User: What surface of the target does the binder cover? The target is a SnoaL-like domain-containing protein from Orbiliaceae.

Target sequence: MSFPTESCFVSVCNGWDEGLLRHPANKFLHKFEASFAKGTMYSSAEPFGTWHTDDFTYTDELGNTTTGAEAFEKERETYKTFLSEFHHWPLYVIVKETTEGYDCFGHADLYGNYKVPGDKTVTDPEGKSWQFKSSGTWRITYRKDAKQPDGMKMSSMRLFVNALPLAAGAVKREMVPQDAMLLNAY

Starting binder: MEKVERKLDDLTIIVLREKVKIDKGNYYLVIIIVKRPGYEDVEVGLIREDDPDADDLFSLVSN

Predicted starting complex, target first:
Amino acid sequence: MSFPTESCFVSVCNGWDEGLLRHPANKFLHKFEASFAKGTMYSSAEPFGTWHTDDFTYTDELGNTTTGAEAFEKERETYKTFLSEFHHWPLYVIVKETTEGYDCFGHADLYGNYKVPGDKTVTDPEGKSWQFKSSGTWRITYRKDAKQPDGMKMSSMRLFVNALPLAAGAVKREMVPQDAMLLNAY
Amino acid sequence: MEKVERKLDDLTIIVLREKVKIDKGNYYLVIIIVKRPGYEDVEVGLIREDDPDADDLFSLVSN
Repeated sequence: MSFPTESCFVSVCNGWDEGLLRHPANKFLHKFEASFAKGTMYSSAEPFGTWHTDDFTYTDELGNTTTGAEAFEKERETYKTFLSEFHHWPLYVIVKETTEGYDCFGHADLYGNYKVPGDKTVTDPEGKSWQFKSSGTWRITYRKDAKQPDGMKMSSMRLFVNALPLAAGAVKREMVPQDAMLLNAY
Repeated sequence: MEKVERKLDDLTIIVLREKVKIDKGNYYLVIIIVKRPGYEDVEVGLIREDDPDADDLFSLVSN
């Protein structure tokens, strides 16, 4: 699994497949994504500390960084506001082992349905139809924590999200004014 | 504009960056392109010039 001078794990994948999930950081991420998609993230059963170090940071695509228990809340609120359902389909992930844990860089397609009904014109690789498809790239760090069930917690997350397909569909369904969405999406 | 490119099977990952000044802040404008047969994804964002991710992201892709 290691590369010559730095222990890099590289997966070219088709979703959350077996090859991707061999690495524990990617297994953790799969659980994190599932919690995000199900809406159970940060519930009493899965509080902030289930997933994140206390000093967790989130950085958005404009370079704005927020720290702590509310760092990811604005992004979660956006998804919760517009979408009834969504699913990430990873295409590649690179994980580098570090002294403290792992550095991760990955990319996924994002499939989604709005809370407002509409045509499902996009089909994912498993044959399910969705209202829209977008994509995103993440930069995530993990800190090893032997006391945790998965041996780690997420210490930072940076997202580069293609927000235009999401925004366009929301405007088309009259969920936001067109001019407000263009100004706020980026 | 600085560029790194990495081929992984049928995927090509391209990361472009260029220094920009927005208001009084210095950033890298970062463009991430993922290509595969019949498909191209593009994401755009900013990384503060003094953020180590500006170099670390570039390094991760080029390895």

Reply: Mostly beta strands. The target offers a hydrophobic patch around V12, L91, Y92 and F105, a polar stretch at H107, S135 and T137, and two arginines, R139 and R158. The binder meets these with four strands and a helix. All structures and binding outcomes here are computed predictions, not measurements. Each variant is compared with the reference, the best design so far.

User: What does Y39F+D53P do to the binder?

Reply: It ranks far lower, with no reliable pose. F39 lacks the hydroxyl for a hydrogen bond to target D109, while proline removes salt bridges to target R139 and R158 and may distort the helix. Either could be responsible.

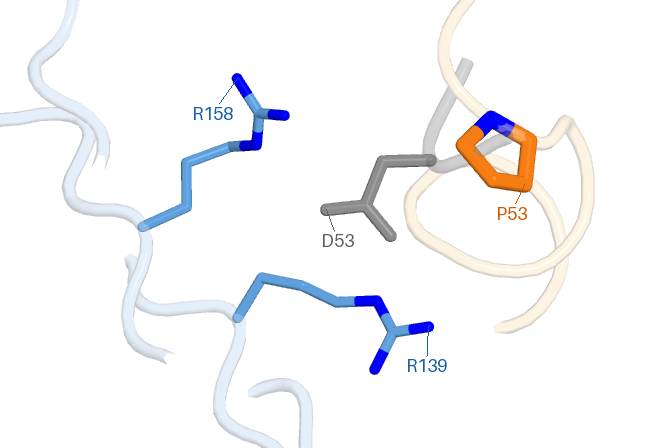
D53P overlaid on the reference pose by target R139 and R158, with the old side chain gray, the new orange and target residues blue. Here and below, any dashes link polar atoms that lie close in one sampled model; the description keeps to bonds found in a majority of the models.

User: And D41H+L60E?

Reply: Predicted binding is greatly reduced, and the complex is uncertain. D41, on strand 4, hydrogen-bonds to target H107, and the helix's L60 rests against target K96 and R139. Histidine may fit poorly, or glutamate may spoil that packing.

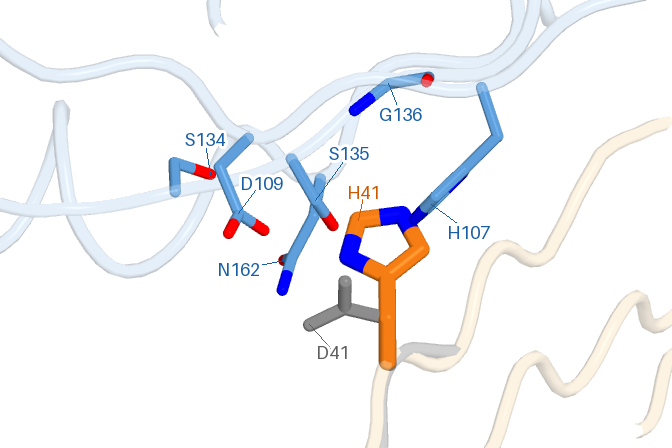
D41H overlaid near target H107, D109 and S135.

User: What about L11D+Y39V?

Reply: This is predicted to be very harmful, leaving no dependable model. Strand 2's L11 sits against target V12, L91 and Y92, where burying a charge is probably costly. Valine also cannot make Y39's hydrogen bond to target D109.

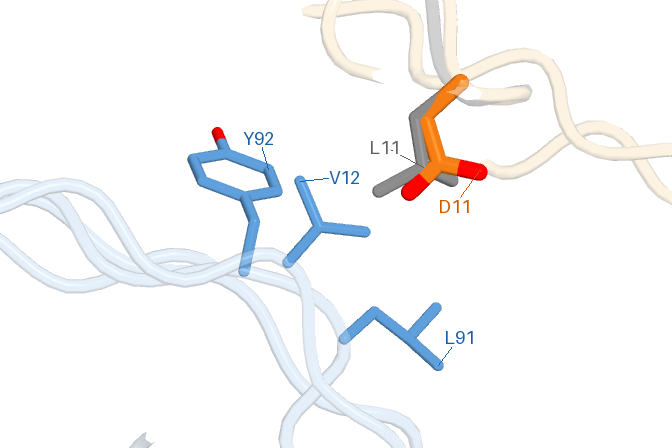
L11D overlaid near target V12, L91 and Y92.

User: How does R6E+L57G fare?

Reply: It ranks much lower and has no clear placement. Binder R6 only grazes the target, whereas L57 leans on target F105. Glycine would remove that packing and could loosen the helix, though the charge reversal may contribute.

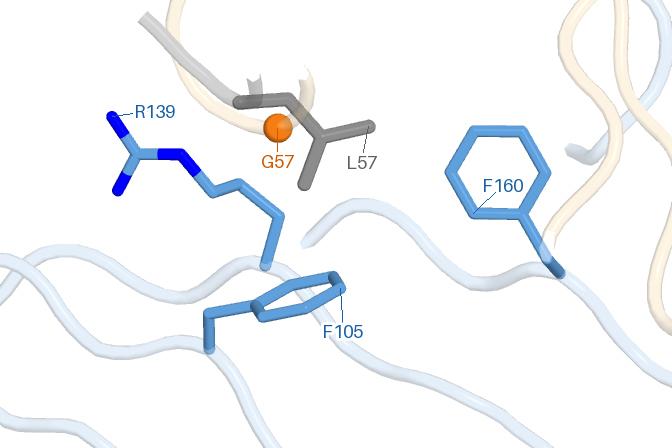
L57G overlaid near target F105, R139 and F160.

User: What happens with E43Q+D53Q?

Reply: The pair is expected to hurt, and its pose is unreliable. Strand 4's E43 hydrogen-bonds to target S135 and T137, which glutamine could in principle still do. Losing D53's salt bridges is a plausible cause, but is not isolated.

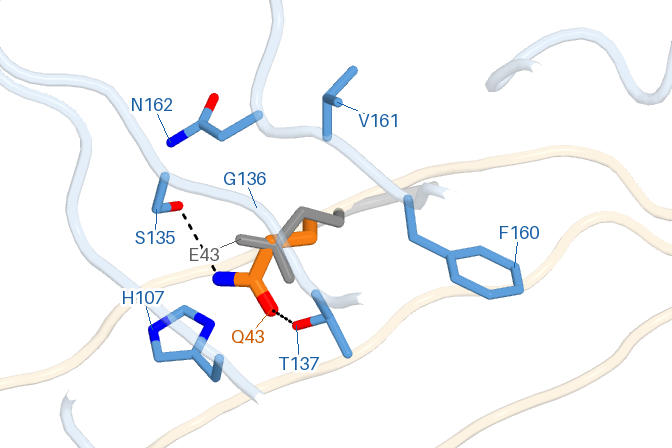
E43Q near target H107, S135 and T137.

User: And D41I+L46D?

Reply: Predicted binding falls sharply, with no trustworthy pose. Isoleucine cannot make D41's hydrogen bond to target H107. Binder L46 pairs backbones with target E61 and touches L62, so aspartate would put a charge beside an acid and a hydrophobe.

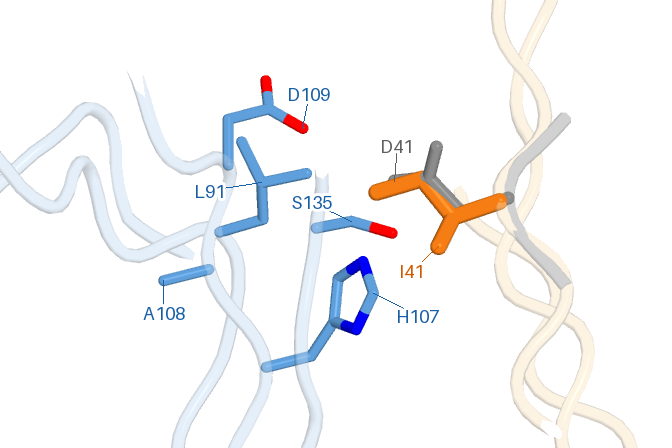
D41I overlaid near target H107, D109 and S135.

User: What about D56E?

Reply: It is predicted to be harmless, and the reference stays. This helix residue trades a salt bridge with target R139 for one with K96, while approaching the like-charged D103. The effects may cancel.

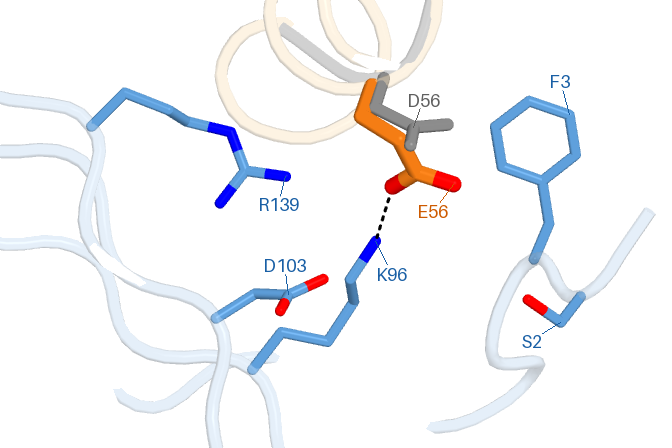
D56E among target K96, D103 and R139.

User: How does L11E+R48K rank?

Reply: Far lower, without a convincing complex. An acid again replaces the leucine facing the target's hydrophobic patch, though lysine may also lose R48's hydrogen bond to the backbone of target G63.

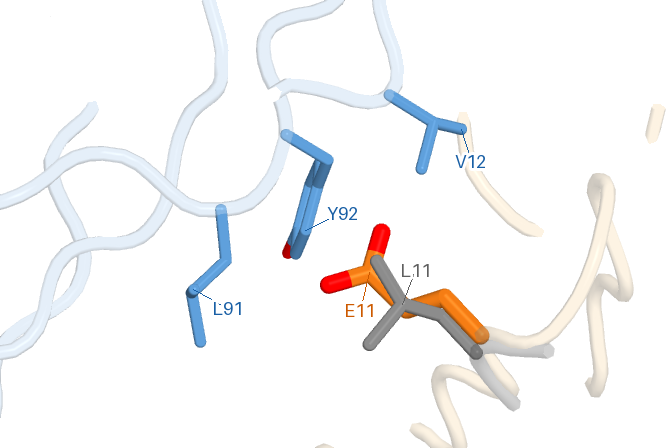
L11E overlaid near target V12, L91 and Y92.

User: And L11I?

Reply: Predicted binding is improved, making this the new reference. Isoleucine keeps target V12 and Y92 but lets go of L91. Elsewhere, binder I13 reaches target F105 and E43 gains a hydrogen bond to H107. The branched side chain may suit the strand and settle the sheet better.

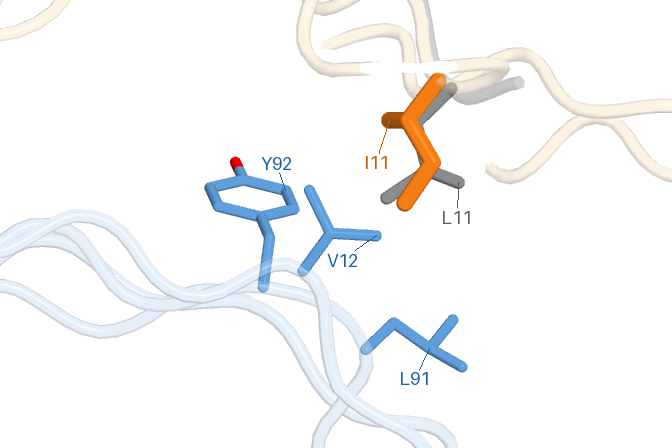
L11I beside target V12, L91 and Y92.

User: What does V44K do?

Reply: Predicted binding is essentially unchanged, so it is not kept. Either side chain at this strand 4 position merely brushes target E61 and F160, and contacts gained and lost elsewhere seem to balance.

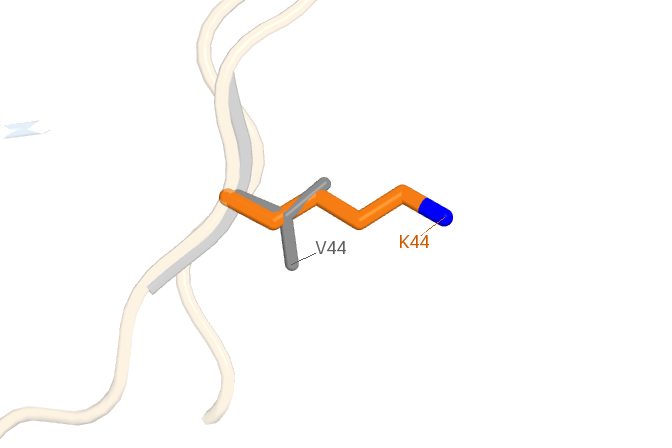
V44K, with no target residue near enough to draw.

User: What about D41E+L60I?

Reply: This is predicted to be helpful, and both substitutions enter the reference. The longer E41 exchanges a hydrogen bond with target H107 for bonds to S135 and N162, while binder Y39 picks up H107 and R36 loses its salt bridge to D109. I60 touches target I94, K96 and F105, as leucine does in the preceding reference. The contacts shift more around 41, but neither substitution can be credited alone.

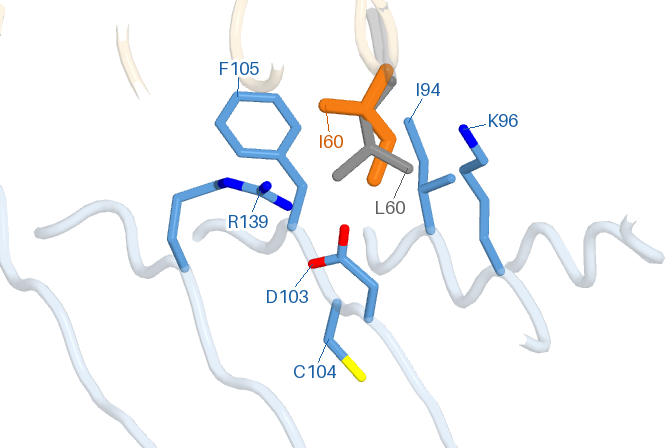
L60I near target I94, K96 and F105.

User: And E43D?

Reply: It ranks about level, and the reference stands. The shorter acid keeps hydrogen bonds to target H107, S135 and T137, and bonds to the backbone of T137 instead of G136. Glutamate's length appears unnecessary.

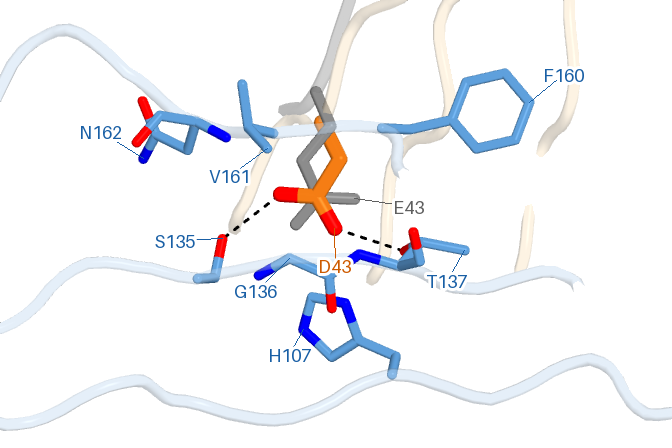
E43D near target H107, S135 and T137.

User: How does R6F+L57M fare?

Reply: It is predicted to diminish binding severely, and the pose becomes uncertain. In this reference, binder R6 contacts target I94, and L57 lies against F105 and R139. Both replacements could pack in principle, so the contacts do not explain the drop.

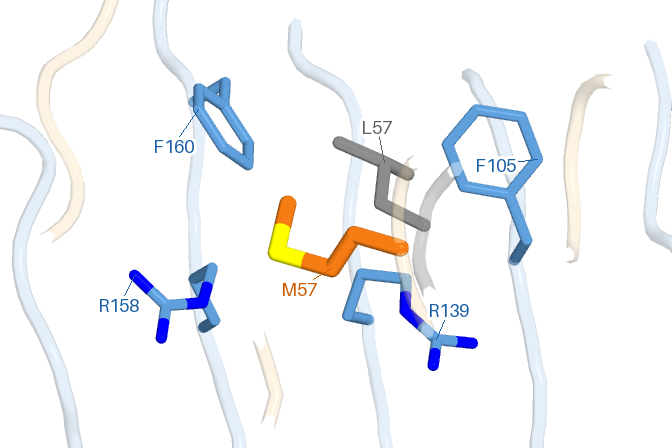
L57M overlaid near target F105 and R139.

User: What about I11R?

Reply: It ranks far lower, with no reliable placement. This substitution isolates position 11. Together with the acidic variants, it suggests that target V12, L91 and Y92 disfavor a charged partner of either sign.

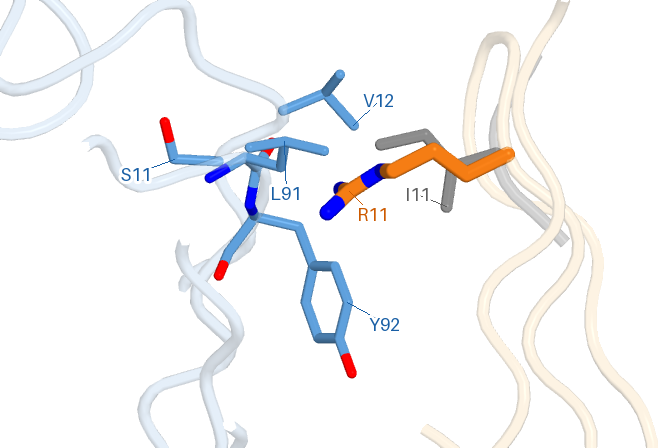
I11R overlaid near target V12, L91 and Y92.

User: And D9R+R48H?

Reply: The pair is predicted to be harmless, but is not carried forward. Binder loop position 9 touches target V12 with either charge. H48 gives up the hydrogen bond to target G63, which therefore looks dispensable.

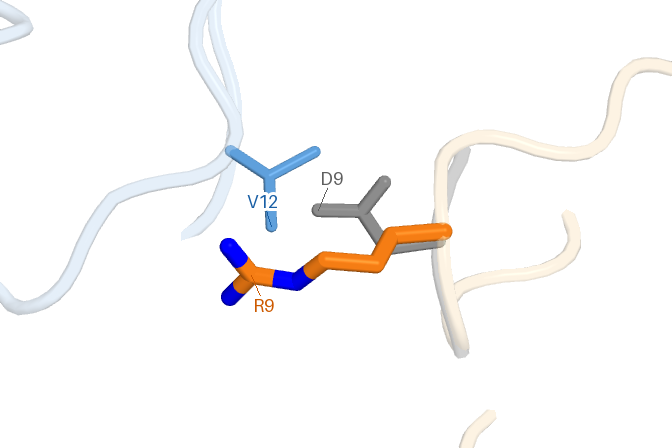
D9R beside target V12.

User: What does E41L do?

Reply: It is expected to hurt badly. Leucine rests on target H107 but forfeits the hydrogen bonds to S135 and N162, and binder I11 and Y39 lose touch with target L91. Polar bonding here seems to outweigh any repulsion from target D109.

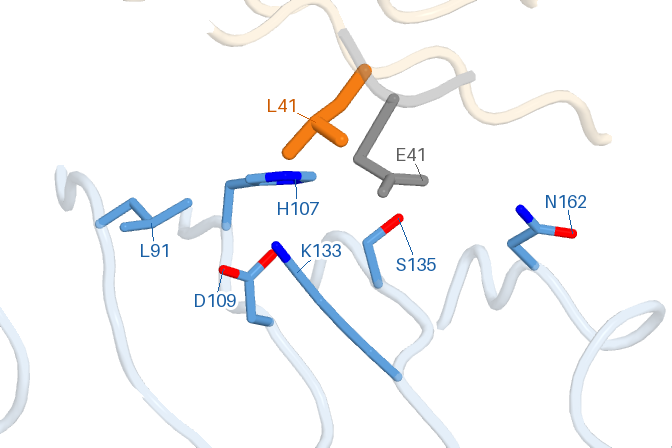
E41L near target H107, S135 and N162.

User: What about E43N+V44K?

Reply: It is predicted to boost binding and becomes the reference. N43 retains hydrogen bonds to target H107, S135 and T137 and adds one to T137's backbone, while K44 pairs backbones with target V161. E43D makes similar contacts without ranking higher, so removing the charge may matter. V44K alone is neutral on an earlier reference, but the two could act together here.

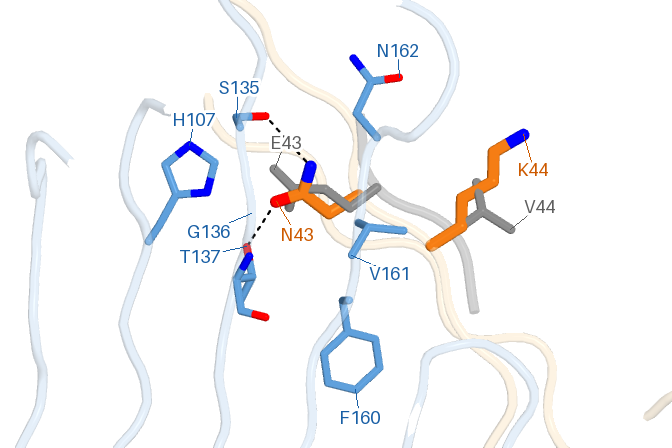
E43N+V44K near target H107, S135, T137 and V161.

User: Which design is best overall?

Reply: The one carrying L11I+D41E+E43N+V44K+L60I. It ranks far higher than the start and has a confidently predicted interface.

Final binder: MEKVERKLDDITIIVLREKVKIDKGNYYLVIIIVKRPGYEEVNKGLIREDDPDADDLFSIVSN

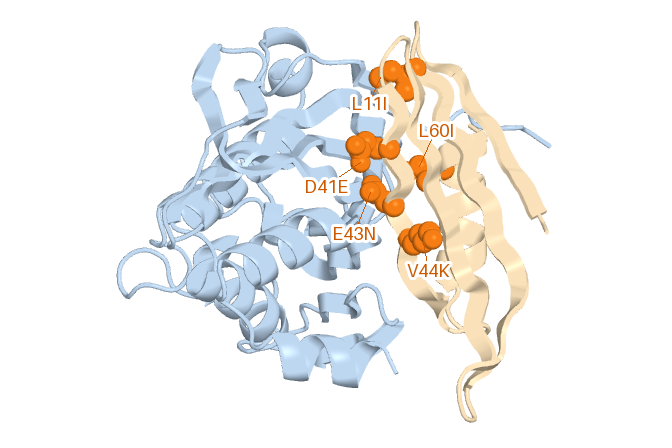
The final complex, with the target pale blue, the binder pale orange and the changed side chains as orange spheres.

User: So what does this target want from a binder?

Reply: The predictions favor hydrophobic side chains over the target's nonpolar patch: isoleucine at binder position 11 against V12 and Y92, supported by binder L8, I13 and I32, with L57 and I60 on target F105. Along strand 4, they favor hydrogen bonding: an acid at 41 for target S135 and N162, and a polar residue at 43, asparagine in the best design, for H107, S135 and T137. Binder K44 and L46 add backbone pairing, and D51 and D53 answer the target's arginines.

The clearest things to avoid are charge at binder position 11 and a hydrophobic side chain at 41. Binder Y39, L46, D53 and L57 also look worth keeping, though that evidence comes only from paired substitutions.